# Modelling a minibinder against precorrin-2 dehydrogenase

Target, precorrin-2 dehydrogenase from an Acidobacteriota bacterium: MKSFMPVSIEVSKARIVIIGGGKVAHRKLRTIVQYANDIHVYAPEILPEIKLLPVSWTECPYSDDLLTEASLVYACTNDSDLNRRICQNGKNMGALVSSASDSGDCDFLSPAIFQHENMSVAVSSNGRQVRNSIIWRDAIRAFILEDLIHRR

Starting binder: QNNIFARILSLVTLAEGDIKEAIKELRELLEEVKKNHRDTEEGEFAIRFIEFLLRKLEEKLAQ

Predicted starting complex, target first:
């Protein structure tokens, strides 16, 4: 069983590559854009919502050379075999990789994150109770935002 | 010491399936914290969190 320890990764100069242009990629990108600056999305078709984010994007099929120089790779296609290949290639090129399909392929997971100014709150269940992590994050966010407004 | 915040958040999870039971248990936890933990920053923060959650859940139940 893999074990995923919560850590903060320095990403101000990191090249981050997302393979996939659907709803899963969009959810991850909404968090990633809060922290990173060099983000490139590759997929045959990319949702308009993604194109509105502060990211670079290219509509194309996957090829292994798209991962060149990546620090972090997110494999977010709807094809689990392709996601495994992306992760294997990313690891071989020295990137840390995460798959939407199989935590067994992952070097890291995407926790449920809330950022406010310089503070980040991340809730992780080691990938075992993802829905509960989201419920906890949303409750914490709602309380913190309201408590900050009403503090004396 | 039990982890008060994990207990609070477990009751938020319970509220997804049984909002009335979650409200009941949050009220019981609130009284426990007021009795045993009020003199700490952790306890005072927990009281505010529970009271916030009760307000939101009771509003949701009234809808």
């Amino acid at each position: 069983m893999k074990s995923f320890m919560p850590v903060s990764i320095e990403v101000s100069k990191a090249r981050i590559v997302i393979i996939g242009g659907g709803k899963v990629a969009h959810r991850k990108l909404r968090t990633i854009v809060q922290y990173a600056n060099d983000i490139h999305v590759y997929a045959p078709e990319i949702l308009p919502e993604i194109k509105l984010l502060p990211v670079s994007w290219t509509e194309c099929p996957y090829s292994d050379d798209l991962l060149t120089e990546a620090s972090l790779v997110y494999a977010c296609t709807n094809d689990s075999d392709l996601n495994r290949r992306i992760c294997q290639n990313g690891k071989n090129m020295g990137a840390l990789v995460s798959s939407a399909s199989d935590s067994g392929d992952c070097d890291f997971l995407s926790p449920a994150i809330f950022q406010h100014e310089n503070m980040s709150v991340a809730v992780s269940s080691n990938g075992r109770q993802v829905r509960n992590s989201i419920i906890w994050r949303d409750a914490i966010r709602a309380f913190i935002l309201e408590d900050l407004i009403h503090r004396r | 010491q039990n982890n008060i915040f994990a207990r609070i958040l477990s009751l938020v999870t319970l509220a997804e399936g049984d909002i009335k039971e979650a409200i009941k248990e949050l009220r019981e936890l609130l009284e426990e914290v007021k009795k045993n933990h009020r003199d700490t920053e952790e306890g005072e923060f927990a009281i505010r969190f529970i009271e916030f959650l009760l307000r939101k859940l009771e509003e949701k139940l009234a809808q």

Every structure and binding outcome here is computed, with no measurement behind it.

## Step 1

The binder takes two swaps, glutamate 16 to glutamine and phenylalanine 49 to leucine. Glu16, on helix 1, forms a salt bridge with target Arg131 and touches Ile135; Phe49, on helix 3, rests against target Ile140 and Phe143.

With both in place, predicted binding is far worse, so the starting design remains the parent sequence. No reliable bound arrangement emerges, and the two effects cannot be separated.

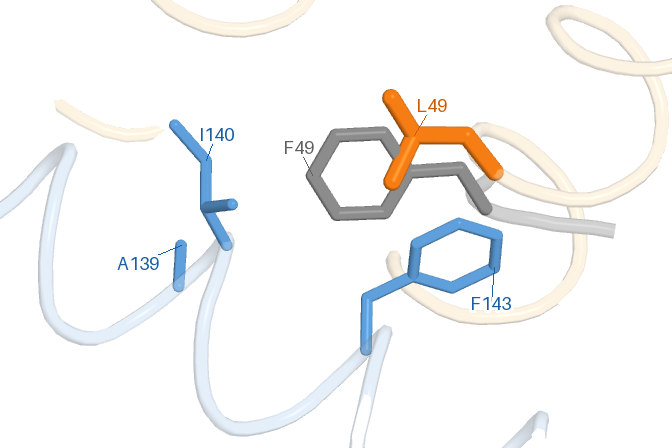
Phenylalanine 49 to leucine (old side chain gray, new orange) beside target Ala139, Ile140 and Phe143 (blue). The close-ups each come from a single predicted structure, whose polar contacts are dashed; a bond that most other predictions lack is treated as absent in the text.

## Step 2

Binder helix 3 receives arginine 48 to histidine and phenylalanine 52 to histidine. Arg48 touches target Phe143 and pairs with Asp147, near the like-charged Arg151; Phe52 covers target Ala142, Phe143 and Glu146.

Incorporating the pair is predicted to reduce affinity, and it is dropped. The binder's placement is uncertain, but a mostly neutral, polar ring may be a poor substitute at either site.

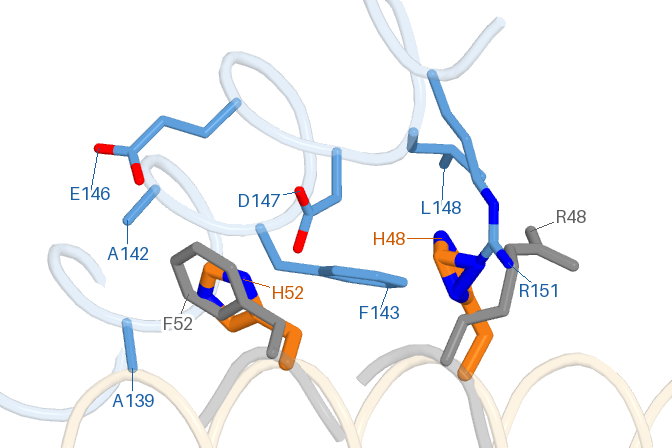
Arginine 48 and phenylalanine 52 to histidine, near target Ala142, Phe143, Glu146, Asp147 and Arg151.

## Step 3

Serine 10 to asparagine accompanies phenylalanine 49 to leucine. Binder Ser10, on helix 1, only grazes target Trp136, while Phe49 meets target Ile140 and Phe143.

The variant is modelled to associate far less readily than the parent sequence, which stays. It finds no convincing pose, and suspicion falls on Leu49, shared with step 1.

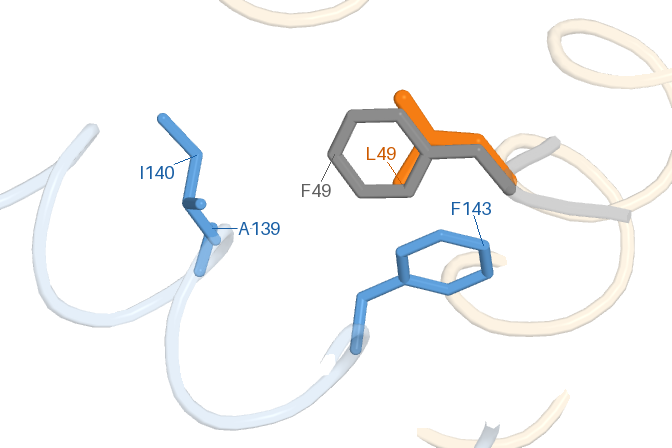
Phenylalanine 49 to leucine, facing target Ala139, Ile140 and Phe143.

## Step 4

Lysine 56 to asparagine replaces a binder helix 3 residue that forms a salt bridge with target Glu146.

If we introduce it, we expect roughly steady binding, and the parent sequence is kept. Asn56 makes no lasting target contact. The bridge seems dispensable, perhaps because binder Arg55 also pairs with that glutamate.

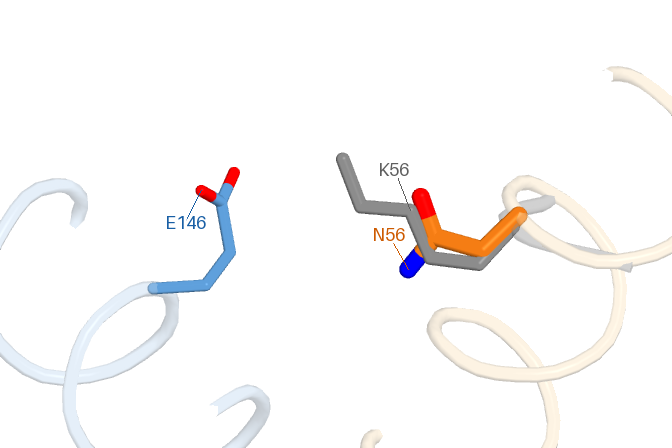
Lysine 56 to asparagine, near target Glu146.

## Step 5

Phenylalanine 49 to leucine now comes alone, replacing the binder ring that lies against target Ile140 and Phe143.

The predicted interface is far worse than that of the parent sequence, and the swap is discarded. There is no trustworthy pose to inspect, but this swap suffices to account for steps 1 and 3. Leucine is hydrophobic too, so the ring's size or flat face probably matters.

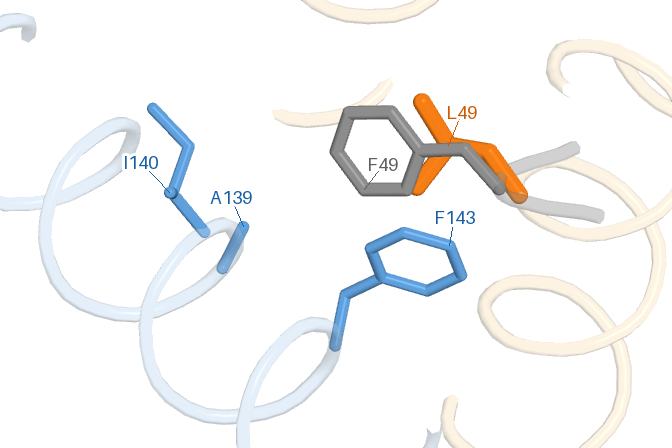
Phenylalanine 49 to leucine, with target Ala139, Ile140 and Phe143.

## Step 6

The swaps are valine 12 to tryptophan and phenylalanine 52 to tyrosine. Binder Val12, on helix 1, touches target Ala139; Phe52 spans target Ala142, Phe143 and Glu146.

With these in place, the design is predicted to bind about as well, and neither is kept. Both new residues retain the old partners. Tyrosine preserves the aromatic ring, which may explain its fit.

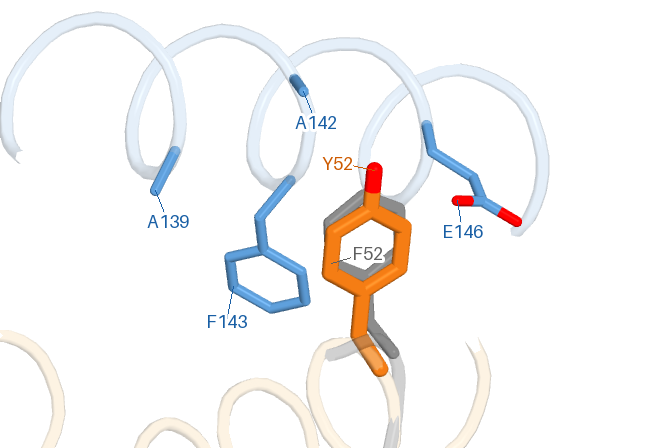
Phenylalanine 52 to tyrosine, beside target Ala139, Ala142, Phe143 and Glu146.

## Step 7

Phenylalanine 45 to serine changes a binder helix 3 residue that leans on target Phe143.

Incorporating serine lowers predicted affinity, so the parent sequence stands. Ser45 holds no stable target contact; binder Phe49 also loses target Ile140, and binder Arg55 its bridge to target Glu146. A small polar side chain probably leaves the target's ring poorly covered.

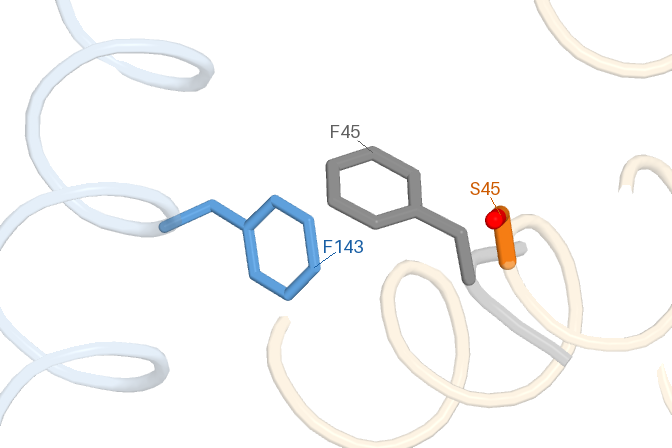
Phenylalanine 45 to serine, beside target Phe143.

## Step 8

Phenylalanine 52 to methionine replaces the binder ring lying across target Ala142, Phe143 and Glu146.

This variant is computed to associate less readily and is set aside. Met52 keeps target Phe143 and Glu146 but misses Ala142, and binder Phe49 loses target Ile140. A flexible chain seems to fill this site less well than a ring.

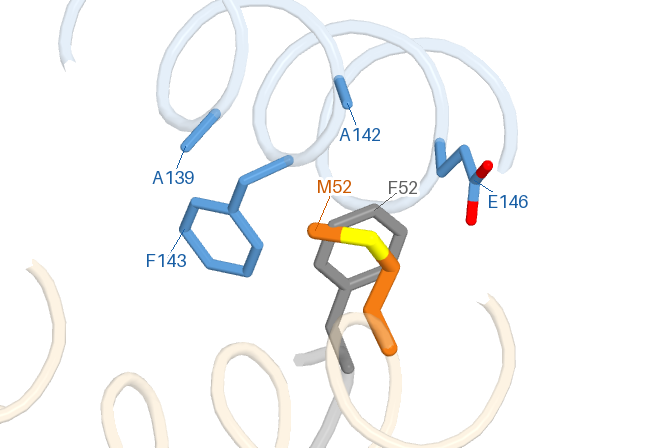
Phenylalanine 52 to methionine, near target Ala139, Ala142, Phe143 and Glu146.

## Step 9

Phenylalanine 45 to isoleucine puts a branched side chain where the binder's ring meets target Phe143.

If we introduce it, we see tighter predicted binding, and the variant becomes the parent sequence. Ile45 still touches target Phe143, while binder Arg55 switches from target Glu146 to Asp147. Binder Phe49 again loses target Ile140, so that loss alone is unlikely to explain steps 7 and 8. Position 45 apparently needs hydrophobic bulk but no ring.

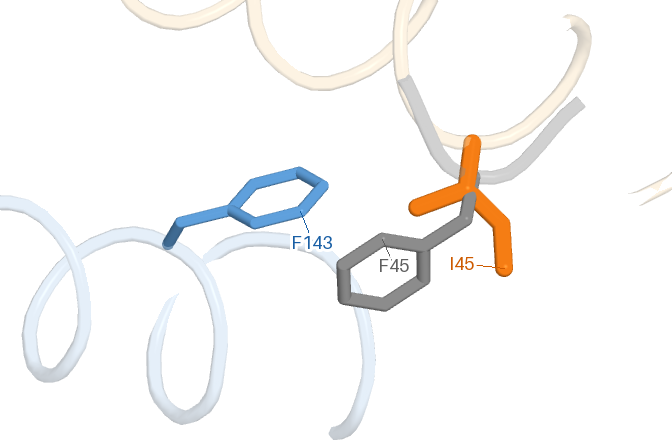
Phenylalanine 45 to isoleucine, beside target Phe143.

## Step 10

Serine 10 to asparagine is paired with glutamate 16 to lysine. Binder Ser10 brushes target Trp136; Glu16 bridges to target Arg131 and touches Ile135.

The modelled interface is better than that of the parent sequence, and both swaps carry forward. Asn10 remains peripheral. Lys16 gives up the bridge but keeps target Ile135, which binder Val12 now also reaches. That added packing may help, though neither swap can be credited alone.

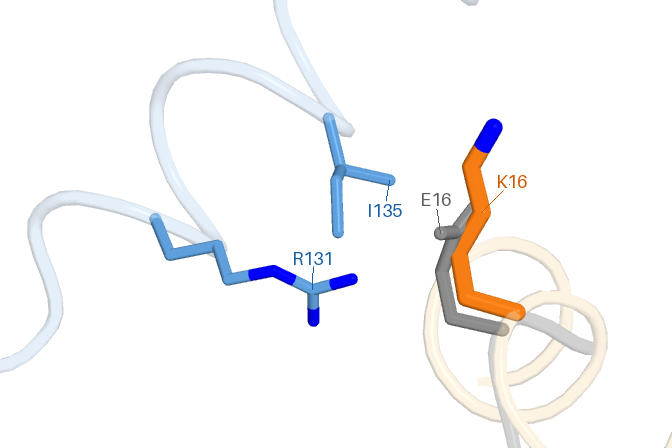
Glutamate 16 to lysine, near target Arg131 and Ile135.

## Step 11

Leucine 9 to phenylalanine comes with phenylalanine 52 to histidine. Binder Leu9, on helix 1, nestles against target Trp136 and Ile140, with a backbone hydrogen bond to the former. Binder Phe52 currently touches target Ala142, Phe143, Glu146 and Asp147.

With both in place, the binder is expected to bind far worse, and the parent sequence stays. No dependable pose results. Crowding at position 9 or polarity at 52 could be responsible.

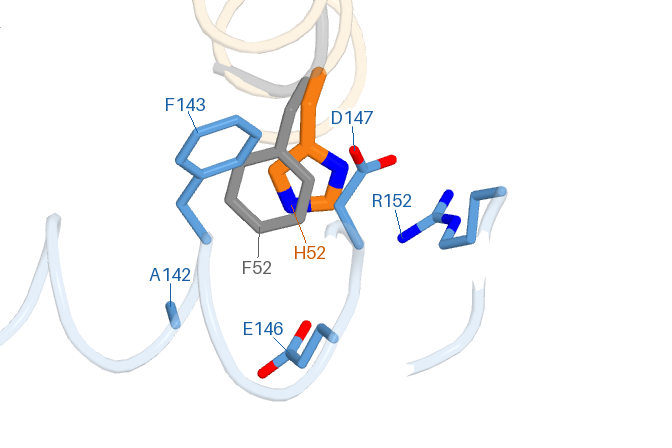
Phenylalanine 52 to histidine, overlaid on the earlier design's pose, near target Ala142, Phe143, Glu146 and Asp147.

## Step 12

Valine 12 to leucine lengthens a binder side chain touching target Ile135 and Ala139.

Incorporating it sharply reduces predicted affinity, so valine stays. Leu12 keeps target Ile135, but both it and binder Phe49 lose target Ala139. Size alone is a weak explanation, since tryptophan is tolerated in step 6, albeit in a different background. Leucine's shape may disturb how the helices sit.

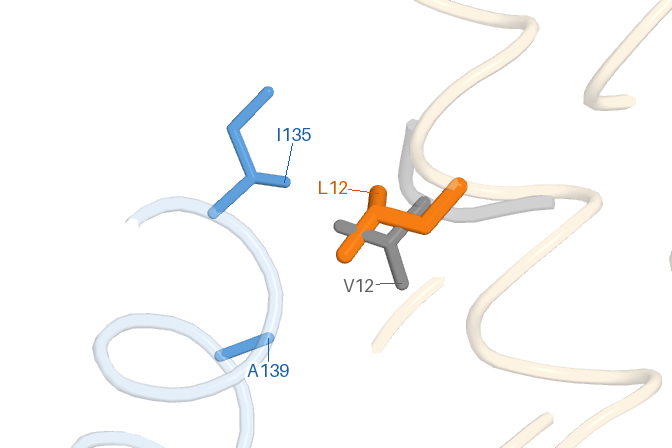
Valine 12 to leucine, beside target Ile135 and Ala139.

## Step 13

The swaps are threonine 13 to valine and glutamate 44 to lysine. Binder Thr13, on helix 1, hydrogen-bonds to target Trp136; binder Glu44, on helix 3, has no persistent target contact.

If we introduce both, we expect tighter binding, and they join the parent sequence. Val13 settles against target Asn132 and Ile135, while Lys44 stays unengaged. The hydrogen bonds from binder positions 9 and 13 to target Trp136 disappear. Nonpolar packing plausibly outweighs them, although the charge reversal could also contribute.

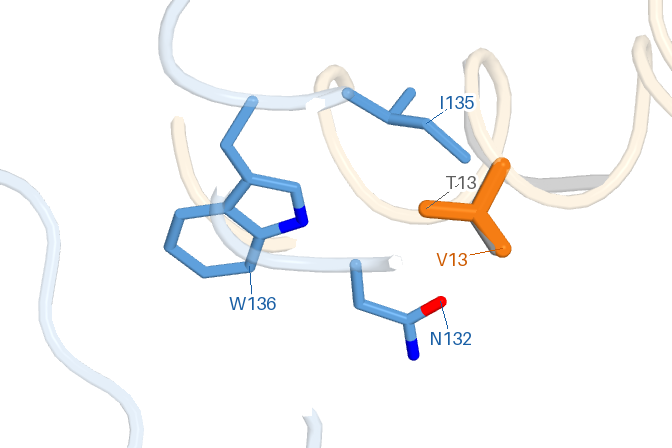
Threonine 13 to valine, among target Asn132, Ile135 and Trp136.

## Step 14

Glutamate 31 to lysine, on binder helix 2, accompanies glutamate 59 to alanine, on helix 3. Neither glutamate steadily touches the target.

The computed interface is about equal to that of the parent sequence, which is retained. Neither new residue engages the target, probably explaining the indifference to charge.

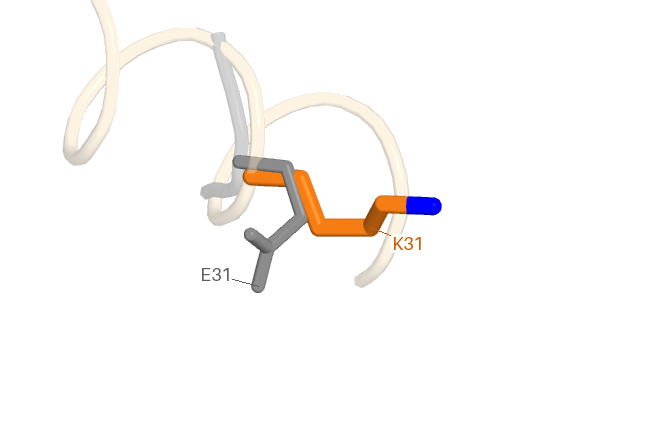
Glutamate 31 to lysine, with no target residue close enough to draw.

## Step 15

Leucine 61 to alanine shortens a residue near the end of binder helix 3 that has no regular target partner.

With alanine in place, predicted binding is about the same, and the swap is not adopted. Ala61 likewise makes no lasting contact, suggesting that the position lies outside the interface.

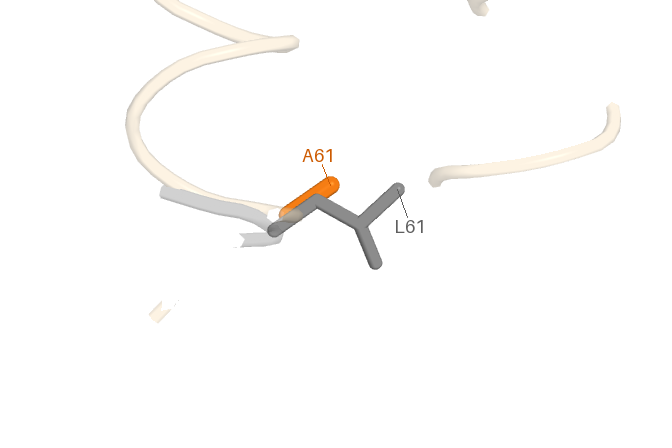
Leucine 61 to alanine, with no target residue near enough to show.

## Step 16

Asparagine 10 to glutamine is combined with phenylalanine 52 to leucine. Binder Asn10 skims target Trp136; Phe52 covers target Ala142, Phe143 and Glu146.

The variant is predicted to associate far less readily than the parent sequence and is dropped. It cannot be placed with confidence. Losing the ring is the likelier cause, given step 8, but neither swap is isolated.

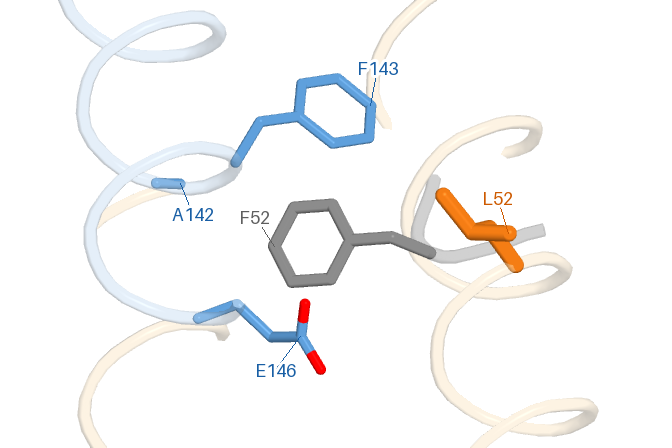
Phenylalanine 52 to leucine, beside target Ala142, Phe143 and Glu146.

## What this target wants

The best design comes from step 13 and carries Asn10, Val13, Lys16, Lys44 and Ile45. Its interface is confidently modelled, and its predicted binding is far better than the starting design's.

Final sequence: QNNIFARILNLVVLAKGDIKEAIKELRELLEEVKKNHRDTEEGKIAIRFIEFLLRKLEEKLAQ

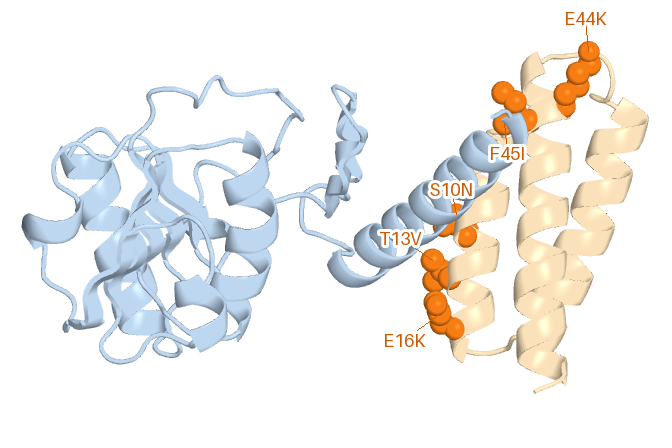
The final complex, target pale blue and binder pale orange, with side chains that differ from the start as orange spheres.

The predictions favor a largely hydrophobic face on binder helices 1 and 3. On helix 1, Leu9 covers target Trp136 and Ile140, compact Val12 meets target Ile135 and Ala139, and Val13 and Lys16 add packing around target Ile135. The starting polar links to target Arg131 and Trp136 appear expendable.

On helix 3, the predictions favor surrounding target Phe143 with a branched hydrophobic residue at 45 and aromatic rings at 49 and 52. Binder Arg48 and Arg55 supply positive partners for target Asp147 and Glu146, though neither is tested alone. The swaps to avoid are leucine at 12 or 49, serine at 45 and methionine at 52; histidine and leucine at 52 are also suspect, but appear only alongside other swaps.